Stepwise mutation of a minibinder against a Bergeyella cardium IPExxxVDY family protein

The surface covered by this 80-residue minibinder combines helices, strands and loops, with aromatic side chains interspersed among charged ones. It belongs to an IPExxxVDY family protein from Bergeyella cardium, and the sequence used may be a single domain. All structures and effects on binding are computed, not measured.

Target sequence: MRAQNPFILEDEDEIEEVSLGLLRLSDKILPHEFFFKINSSRKLQFERTVDLEICGEYFNYQHSVFQACDGQTRNIIRLFKNKSCLSHQKKEIDELFSDENPIHYLIPKAEEVDYIMFSSDNIADFSVLLPSQNINFSIQELITDSNHPLYKLIQYEYYEQRLKKN

Starting binder: MIKKLPVRVVVYEDGKLKYEYPMNYYFKENLTAEEIILKDFSEAEGKYETVGKDLIAKFKQKYGQLVFVIVDEEELKKQQ

Predicted starting complex, target first:
């Protein structure tokens, strides 16, 4: 084998380590109670921003997204709902391609996860979610990298969706 | 266009007002107040019932803004 390209630029990927948060709410807490308590702490003010859209072959899925600005770091904190809340069947299922479900999970193997936490600096600082009030939830750190499909979805594809007018 | 919609979330549980708070919702579509409320109730995952059209109109008239009202089954029994 011969190396024939002397101008191979360093568009080779620098793989960056990324920390995501897997948030699990207690069975006794509605998402609305979680956001009420977080926003009452005055450290973060979550707002519901535009949904993340996932286009399947037979369904269009929508995942709710909540966003806040961390006043200390100026990072944008986003919580992406793992389970889709809306789906539209866009064509008839007429073949063995019908493995596609009307409900979508961003992490299919962890259906119990309620939200995926992302920070714009790629380092999820979970302390920003720990208000003085008693809130029953847990956060598991997921260490991955910038090539992981989930990271690409929530960091790049979602950003492009927000810029589209359709 | 992304539209900003200030709303008030009001949650009743066991016949009592549990909490209420303001929140800004942003949507890309031109949705009616009813459509936005129905999209949000999918977050309750079937534990709570969708507030009917009459209740939405009643709360909007009372508060002068769109209000999300979330009730549990015990609250619904008391209103019947």
């Amino acid at each position: 084998m011969r190396a024939q390209n002397p101008f191979i630029l360093e568009d080779e990927d620098e793989i960056e380590e990324v920390s995501l948060g897997l948030l699990r709410l207690s069975d006794k807490i509605l998402p609305h109670e979680f956001f009420f308590k977080i926003n009452s702490s005055r450290k973060l003010q979550f707002e519901r921003t535009v949904d993340l859209e996932i286009c399947g072959e037979y369904f269009n899925y929508q995942h709710s997204v909540f966003q806040a600005c961390d006043g200390q770091t100026r990072n944008i904190i986003r919580l992406f709902k793992n389970k889709s809340c809306l789906s539209h069947q866009k064509k008839e299922i007429d073949e063995l391609f019908s493995d596609e479900n009307p409900i979508h999970y961003l992490i299919p193997k962890a259906e119990e996860v309620d939200y995926i936490m992302f920070s714009s600096d790629n380092i999820a600082d979970f302390s920003v979610l720990l208000p003085s009030q008693n809130i029953n939830f847990s956060i598991q750190e997921l260490i991955t990298d910038s090539n992981h499909p989930l990271y690409k979805l929530i960091q790049y594809e979602y950003y492009e969706q927000r810029l589209k007018k359709n | 266009m992304i539209k900003k919609l200030p709303v008030r979330v009001v949650v009743y549980e066991d016949g009592k007002l549990k909490y209420e708070y303001p929140m800004n919702y942003y949507f890309k579509e031109n949705l009616t107040a009813e459509e936005i409320i129905l999209k949000d109730f999918s977050e309750a995952e079937g534990k709570y019932e969708t507030v009917g059209k009459d209740l939405i109109a009643k709360f909007k008239q009372k508060y002068g803004q769109l209000v999300f009202v979330i009730v549990d089954e015990e609250e619904l029994k008391k209103q019947q």

Each step mutates the parent sequence, meaning the best binder so far, and is compared with it.

Step 1. K18D, E20K, Y26H and K28P alter the binder's second strand and the following loop. Lys18 forms a salt bridge with target Glu33, Glu20 grazes target Phe36, and Lys28 rests on target Val50. Tyr26 hydrogen-bonds to target Glu47, touches Thr49 and pairs with the Arg48 backbone. The predicted effect is strongly negative, and no reliable complex emerges. Placing an acid beside Glu33 may contribute, but the mutations are not separated.

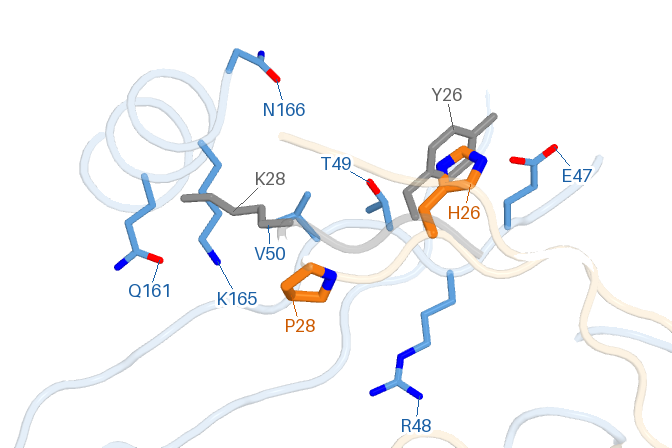
Y26H and K28P near target Glu47, Arg48, Thr49 and Val50, with old side chains gray, new ones orange and target residues blue. Here and below, any dashes link polar atoms that lie close in one sampled model; the text goes by what most predictions agree on, which may be fewer bonds.

Step 2. Y19K, Y26L, K28I and Y48M revisit binder positions 26 and 28 and replace two further tyrosines. Tyr19 lies against target His32, Glu33 and Phe36, while Tyr48, in the third strand, touches target Leu30. The variant greatly underperforms in silico and cannot be placed confidently. Losing several aromatic faces at once is a plausible cause.

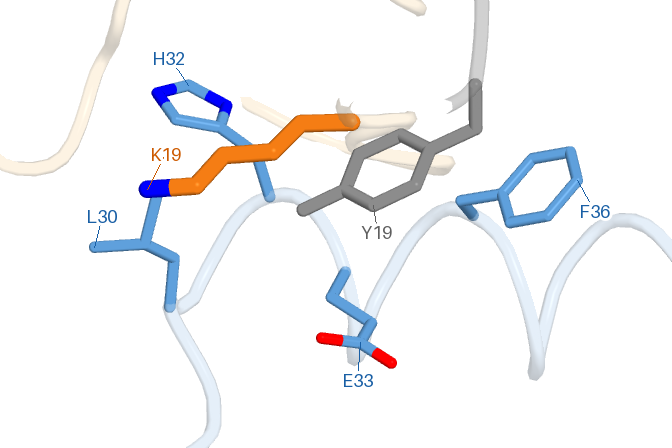
Y19K beside target Leu30, His32, Glu33 and Phe36.

Step 3. K47I and F68N change a loop residue and a fifth-strand residue of the binder, neither in steady contact with the target. The pair is expected to enhance affinity, and the variant becomes the parent sequence. Ile47 packs against target Leu86 and forms backbone hydrogen bonds with Cys85 and Ser87, while Asn68 remains off the interface. Binder Val67 gains contact with target His32, and binder Asp40 loses its salt bridge to target Arg48. Isoleucine's hydrophobicity and preference for an extended backbone may help, although Asn68 could also contribute.

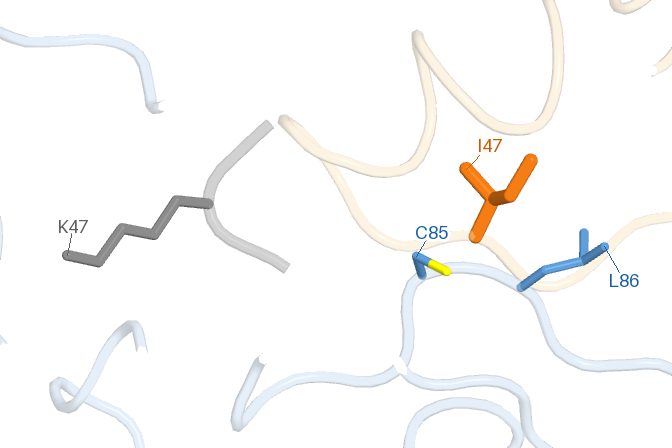
K47I beside target Cys85 and Leu86.

Step 4. D54L replaces an aspartate in the binder's fourth strand that has no stable partner on the target. A large loss of affinity is predicted, with no dependable binding mode. Interface contacts do not explain this, and an effect on the binder's own fold is possible.

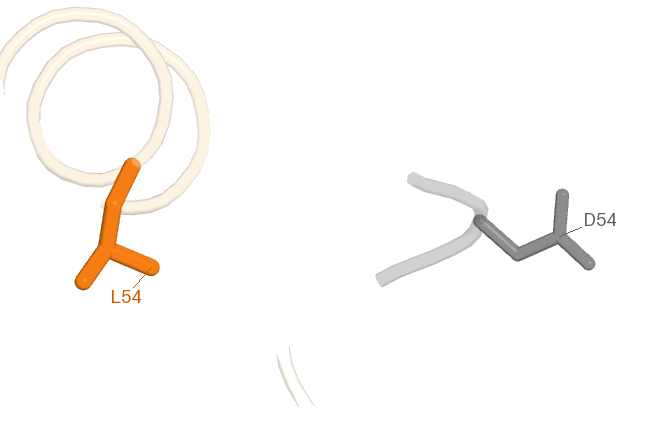
D54L, with no target residue near enough to be drawn.

Step 5. M23I alters the second-strand methionine that nestles among target Phe35, Phe46, Glu47 and Phe66. In silico, the variant underperforms by a wide margin and has no trustworthy pose. Both side chains are hydrophobic, so shape probably matters: flexible methionine can thread between aromatic rings where the shorter, β-branched isoleucine may not fit.

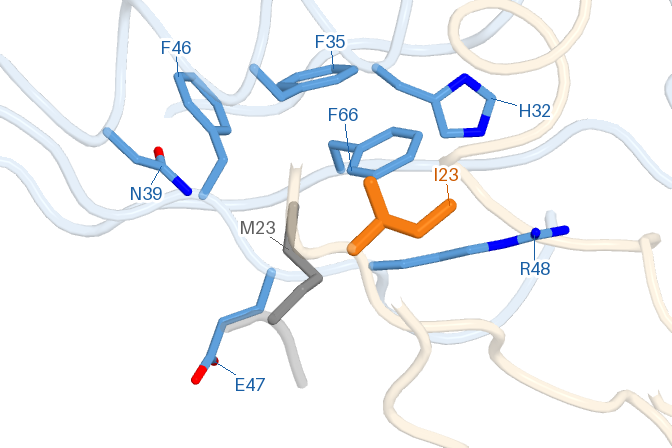
M23I among target Phe35, Phe46, Glu47 and Phe66.

Step 6. N24Q, D40Q, E43K and E45V are introduced together. Binder Asn24 hydrogen-bonds to target Glu47 and the Arg48 backbone, and the helical Asp40 to target His32. In the next binder loop, Glu43 touches target Pro31 and Phe66 and hydrogen-bonds to Ser64, Tyr115 and Lys81, whereas Glu45 has no steady partner. The set is expected to reduce affinity sharply, leaving the pose uncertain. Disrupted polar contacts could be responsible, but no single mutation can be blamed from this result.

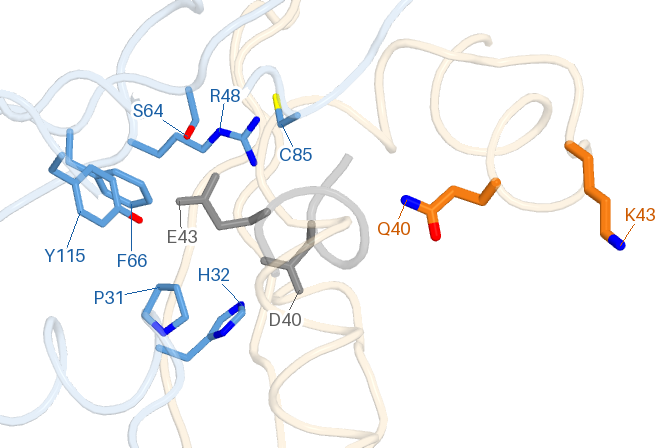
E43K and D40Q near target Pro31, His32, Arg48, Ser64 and Tyr115.

Step 7. D40L replaces only the binder aspartate that hydrogen-bonds to target His32. Its predicted effect is severely negative, and the model finds no convincing complex. Leucine offers neither charge nor a side-chain hydrogen bond, so a carboxylate probably suits this spot near target His32 and Arg48 better.

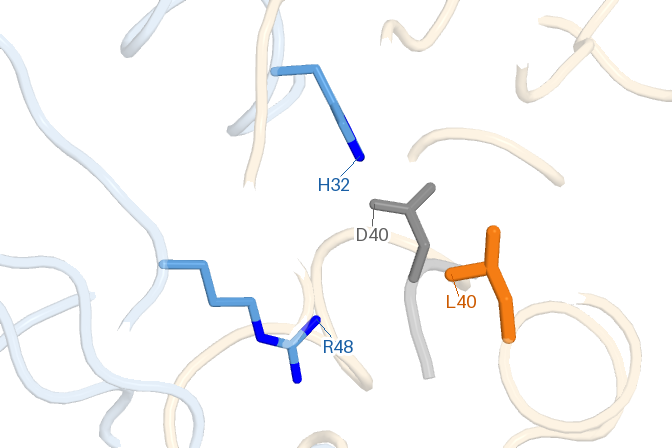
D40L beside target His32 and Arg48.

Step 8. K28G removes the binder loop side chain that leans on target Val50. This variant falls far below the parent sequence in silico, with its placement unresolved. Lost packing and a looser loop may both matter. Proline and isoleucine here also belong to poorly ranked variants, consistent with a preference for lysine's long, flexible chain.

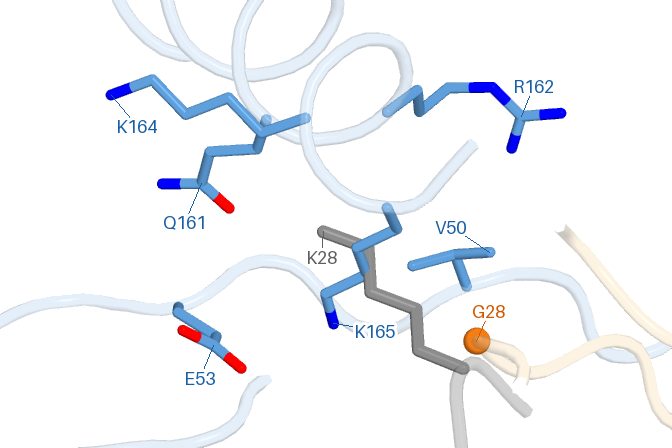
K28G near target Val50, Glu53 and Gln161.

Step 9. M1Y, Y19I, Y26L and I47L span several parts of the binder. Met1 makes no lasting contact, Tyr19 meets target Glu33 and Phe36, Tyr26 lines target residues 47 to 49, and Ile47 adjoins target Leu86. Affinity is expected to drop steeply, and no credible pose remains. As in step 2, both tyrosines are lost, suggesting that flat polar rings are useful on this strand.

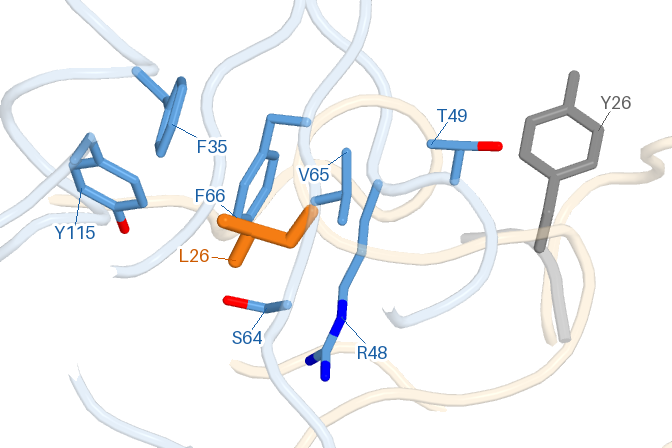
Y26L with target Arg48, Thr49 and Phe66 among the residues drawn.

Step 10. F27L shrinks a second-strand residue of the binder that only brushes target Val50. The predicted effect is large and negative, with no well-defined complex. So slight a contact hardly accounts for this, and the ring may instead support the binder's structure.

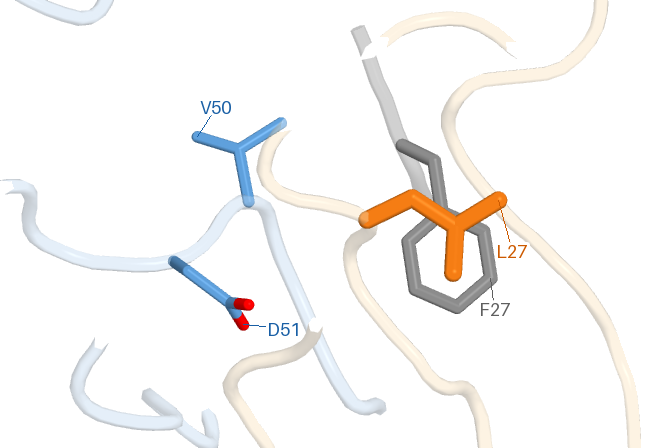
F27L near target Val50 and Asp51.

Step 11. F27N, K28N, E43K and E49S change both binder residues beside target Val50, the glutamate bonded to target Ser64 and Tyr115, and third-strand Glu49, which touches target Leu86 and pairs with the Ser87 backbone. The combination heavily underperforms in silico and yields no reliable arrangement. This agrees with the sensitivity of positions 27 and 28 in steps 10 and 8.

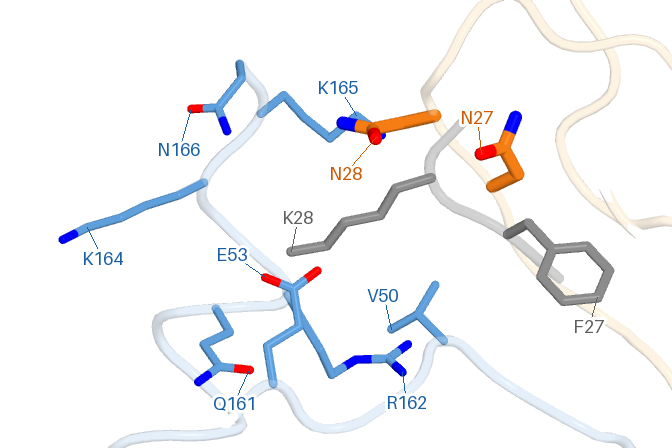
K28N and F27N near target Val50, Glu53 and Gln161.

Step 12. E43K alone reverses the charge of the binder residue lying against target Pro31 and Phe66 and bonded to Ser64, Tyr115 and Lys81. It is expected to reduce affinity greatly, and no pose is well supported. Lysine cannot accept hydrogen bonds through its side chain and may be repelled by target Lys81. This mutation could be enough to explain steps 6 and 11.

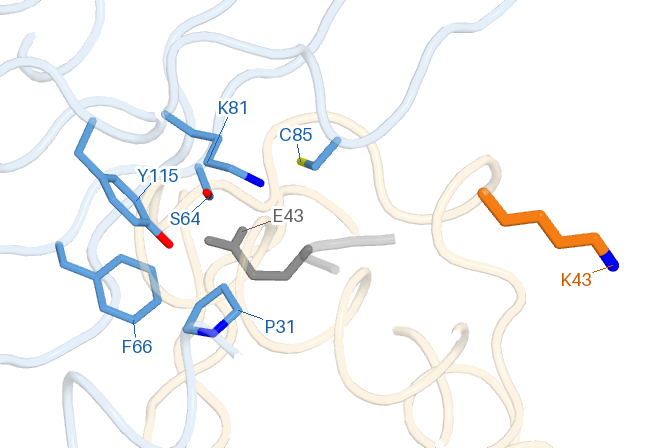
E43K among target Pro31, Ser64, Phe66, Lys81 and Tyr115.

Step 13. Y21E, Y25V, E43Q and I47V again alter binder positions 43 and 47, along with two second-strand tyrosines. Tyr21 hydrogen-bonds to the backbone of target His32 and packs against His32, Phe35 and Phe36, while Tyr25 covers target Arg48. The predicted effect is deeply negative, and the binding mode is indeterminate. A charge set against that aromatic patch is one likely liability among several.

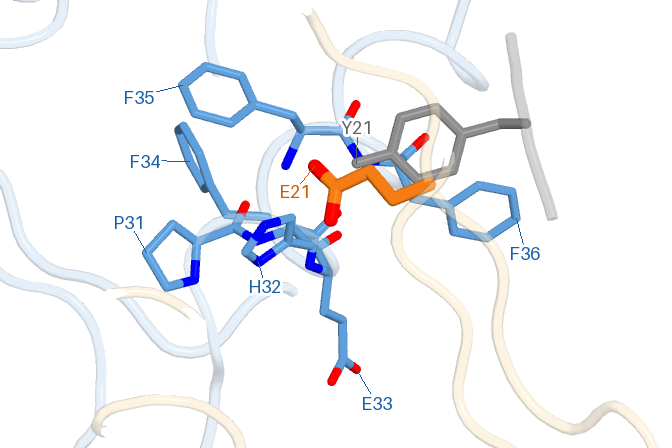
Y21E beside target His32, Phe35 and Phe36.

Step 14. P22V and Y26H both fall in the binder's second strand. Pro22 has no persistent target contact, while Tyr26 bonds to target Glu47 and the Arg48 backbone and touches Thr49. The double mutant performs far worse in silico and lacks a dependable pose. The shorter histidine may lose the bond to Glu47, a cost that could depend on the surrounding sequence.

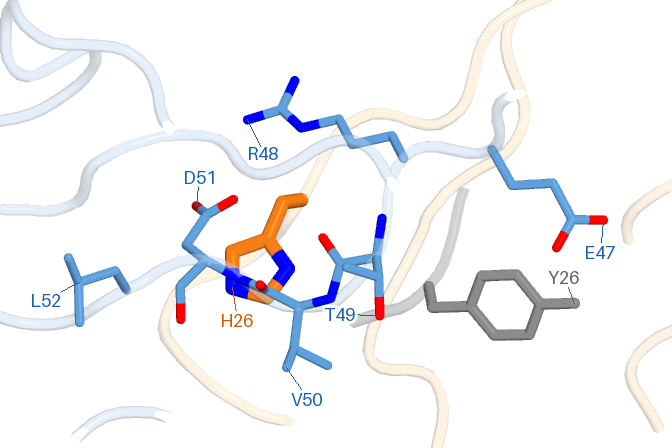
Y26H beside target Glu47, Arg48, Thr49 and Val50.

Step 15. Y63N replaces a binder loop tyrosine that does not steadily engage the target. The predicted effect is positive, and the mutation is carried forward. The pose shifts, with Asn63 settling against target Leu30 and binder Gln61 against target His32. Binder Asp40 regains its salt bridge to target Arg48, while it and Val9 lose their contacts with His32. The smaller side chain may let the loop approach the target more closely.

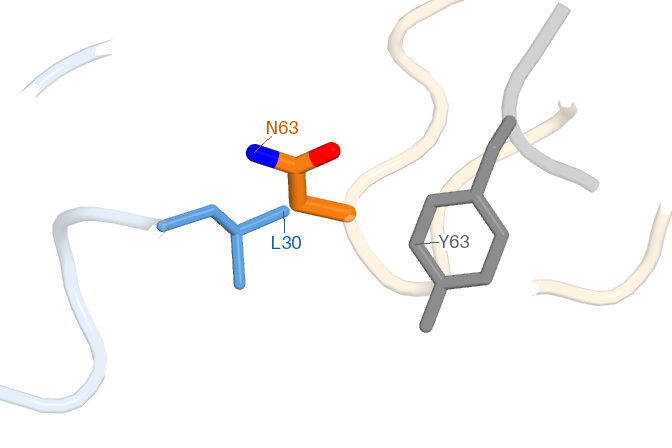
Y63N beside target Leu30.

Step 16. P22V and Y26H return, joined by K39L and Q61D. Binder Pro22 is off the interface, and Tyr26 bonds to target Glu47 and the Arg48 backbone. The helical Lys39 pairs with target Asp51, bonds to Gln62 and touches Cys85, while fourth-strand Gln61 contacts target Leu30 and His32. This variant outperforms the parent sequence in silico and replaces it.

Val22 makes no steady contact. His26 loses the bond to Glu47 but packs against it and Thr49, keeping the backbone pairing and adding a bond to the Arg48 backbone. Leu39 and binder Met23 now rest on target Arg48, and Asp61 hydrogen-bonds to His32 while still touching Leu30. These gains may outweigh lost salt bridges and a new approach of binder Glu29 to the like-charged target Glu53. No mutation is isolated, but the contrast with step 14 shows that the effect of P22V with Y26H depends on context.

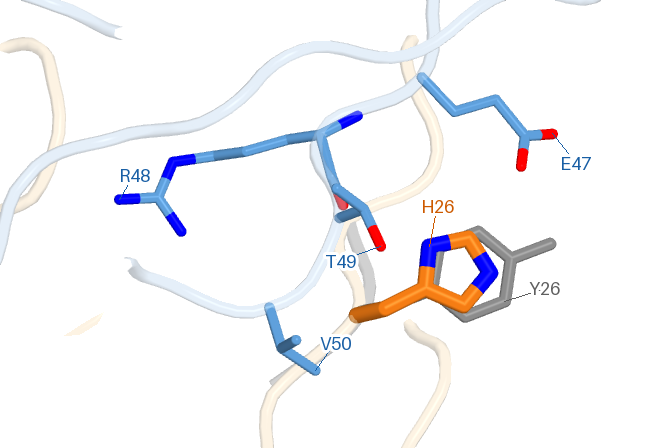
Y26H alongside target Glu47, Arg48, Thr49 and Val50.

Step 17. L39F enlarges the binder helix residue that packs against target Arg48. The mutation is expected to reduce affinity and is not retained. Phe39 still touches Arg48, but binder Met23 and Asp40 no longer do, and the Asp40 salt bridge moves to target Lys81. New contacts with target Val50 and Pro31 apparently do not compensate, suggesting that the ring crowds the arginine's other partners.

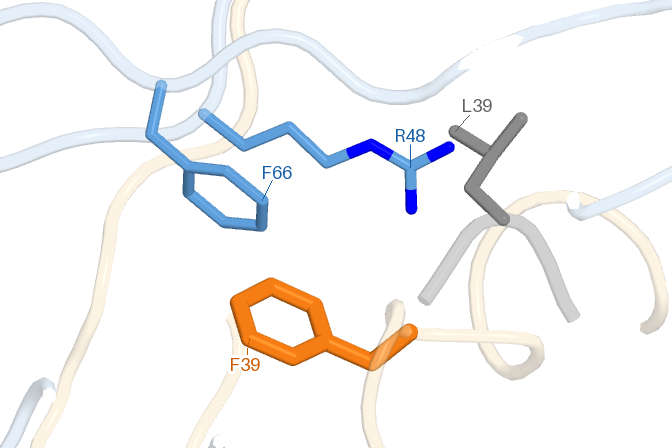
L39F near target Arg48 and Phe66.

The best design comes from step 16 and carries P22V, Y26H, K39L, K47I, Q61D, Y63N and F68N. It far outperforms the starting binder in silico, with a confidently predicted interface.

Final binder: MIKKLPVRVVVYEDGKLKYEYVMNYHFKENLTAEEIILLDFSEAEGIYETVGKDLIAKFKDKNGQLVNVIVDEEELKKQQ

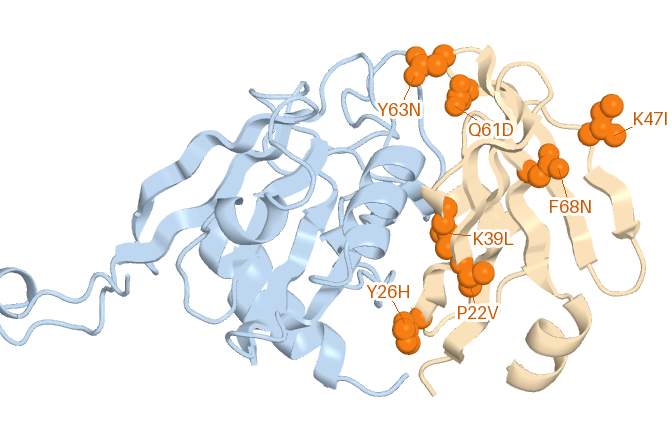
The final complex, with the target pale blue, the binder pale orange and side chains that differ from the start as orange spheres.

For this target, the predictions favor a binder strand that pairs with the Arg48 backbone through positions 24 and 26. Along that strand, they favor flexible methionine at 23 among target Phe35, Phe46 and Phe66. Tyrosines at 19 and 21 cover target His32 and Phe36, and Lys18 pairs with target Glu33, although none is tested alone. Binder position 26 accommodates tyrosine or, in a suitable context, histidine, and lysine is preferred at 28 against target Val50.

Target Arg48 appears best served by binder Tyr25, a moderately sized hydrophobic residue at 39 and aspartate at 40. Small polar residues at binder positions 61 and 63 suit target His32 and Leu30. The predictions argue against isoleucine at 23, glycine at 28, phenylalanine at 39, leucine at 40 and, at least before the pose shifts, lysine at 43. They also disfavor leucine in place of binder Phe27 or Asp54, even though these residues have little or no contact with the target.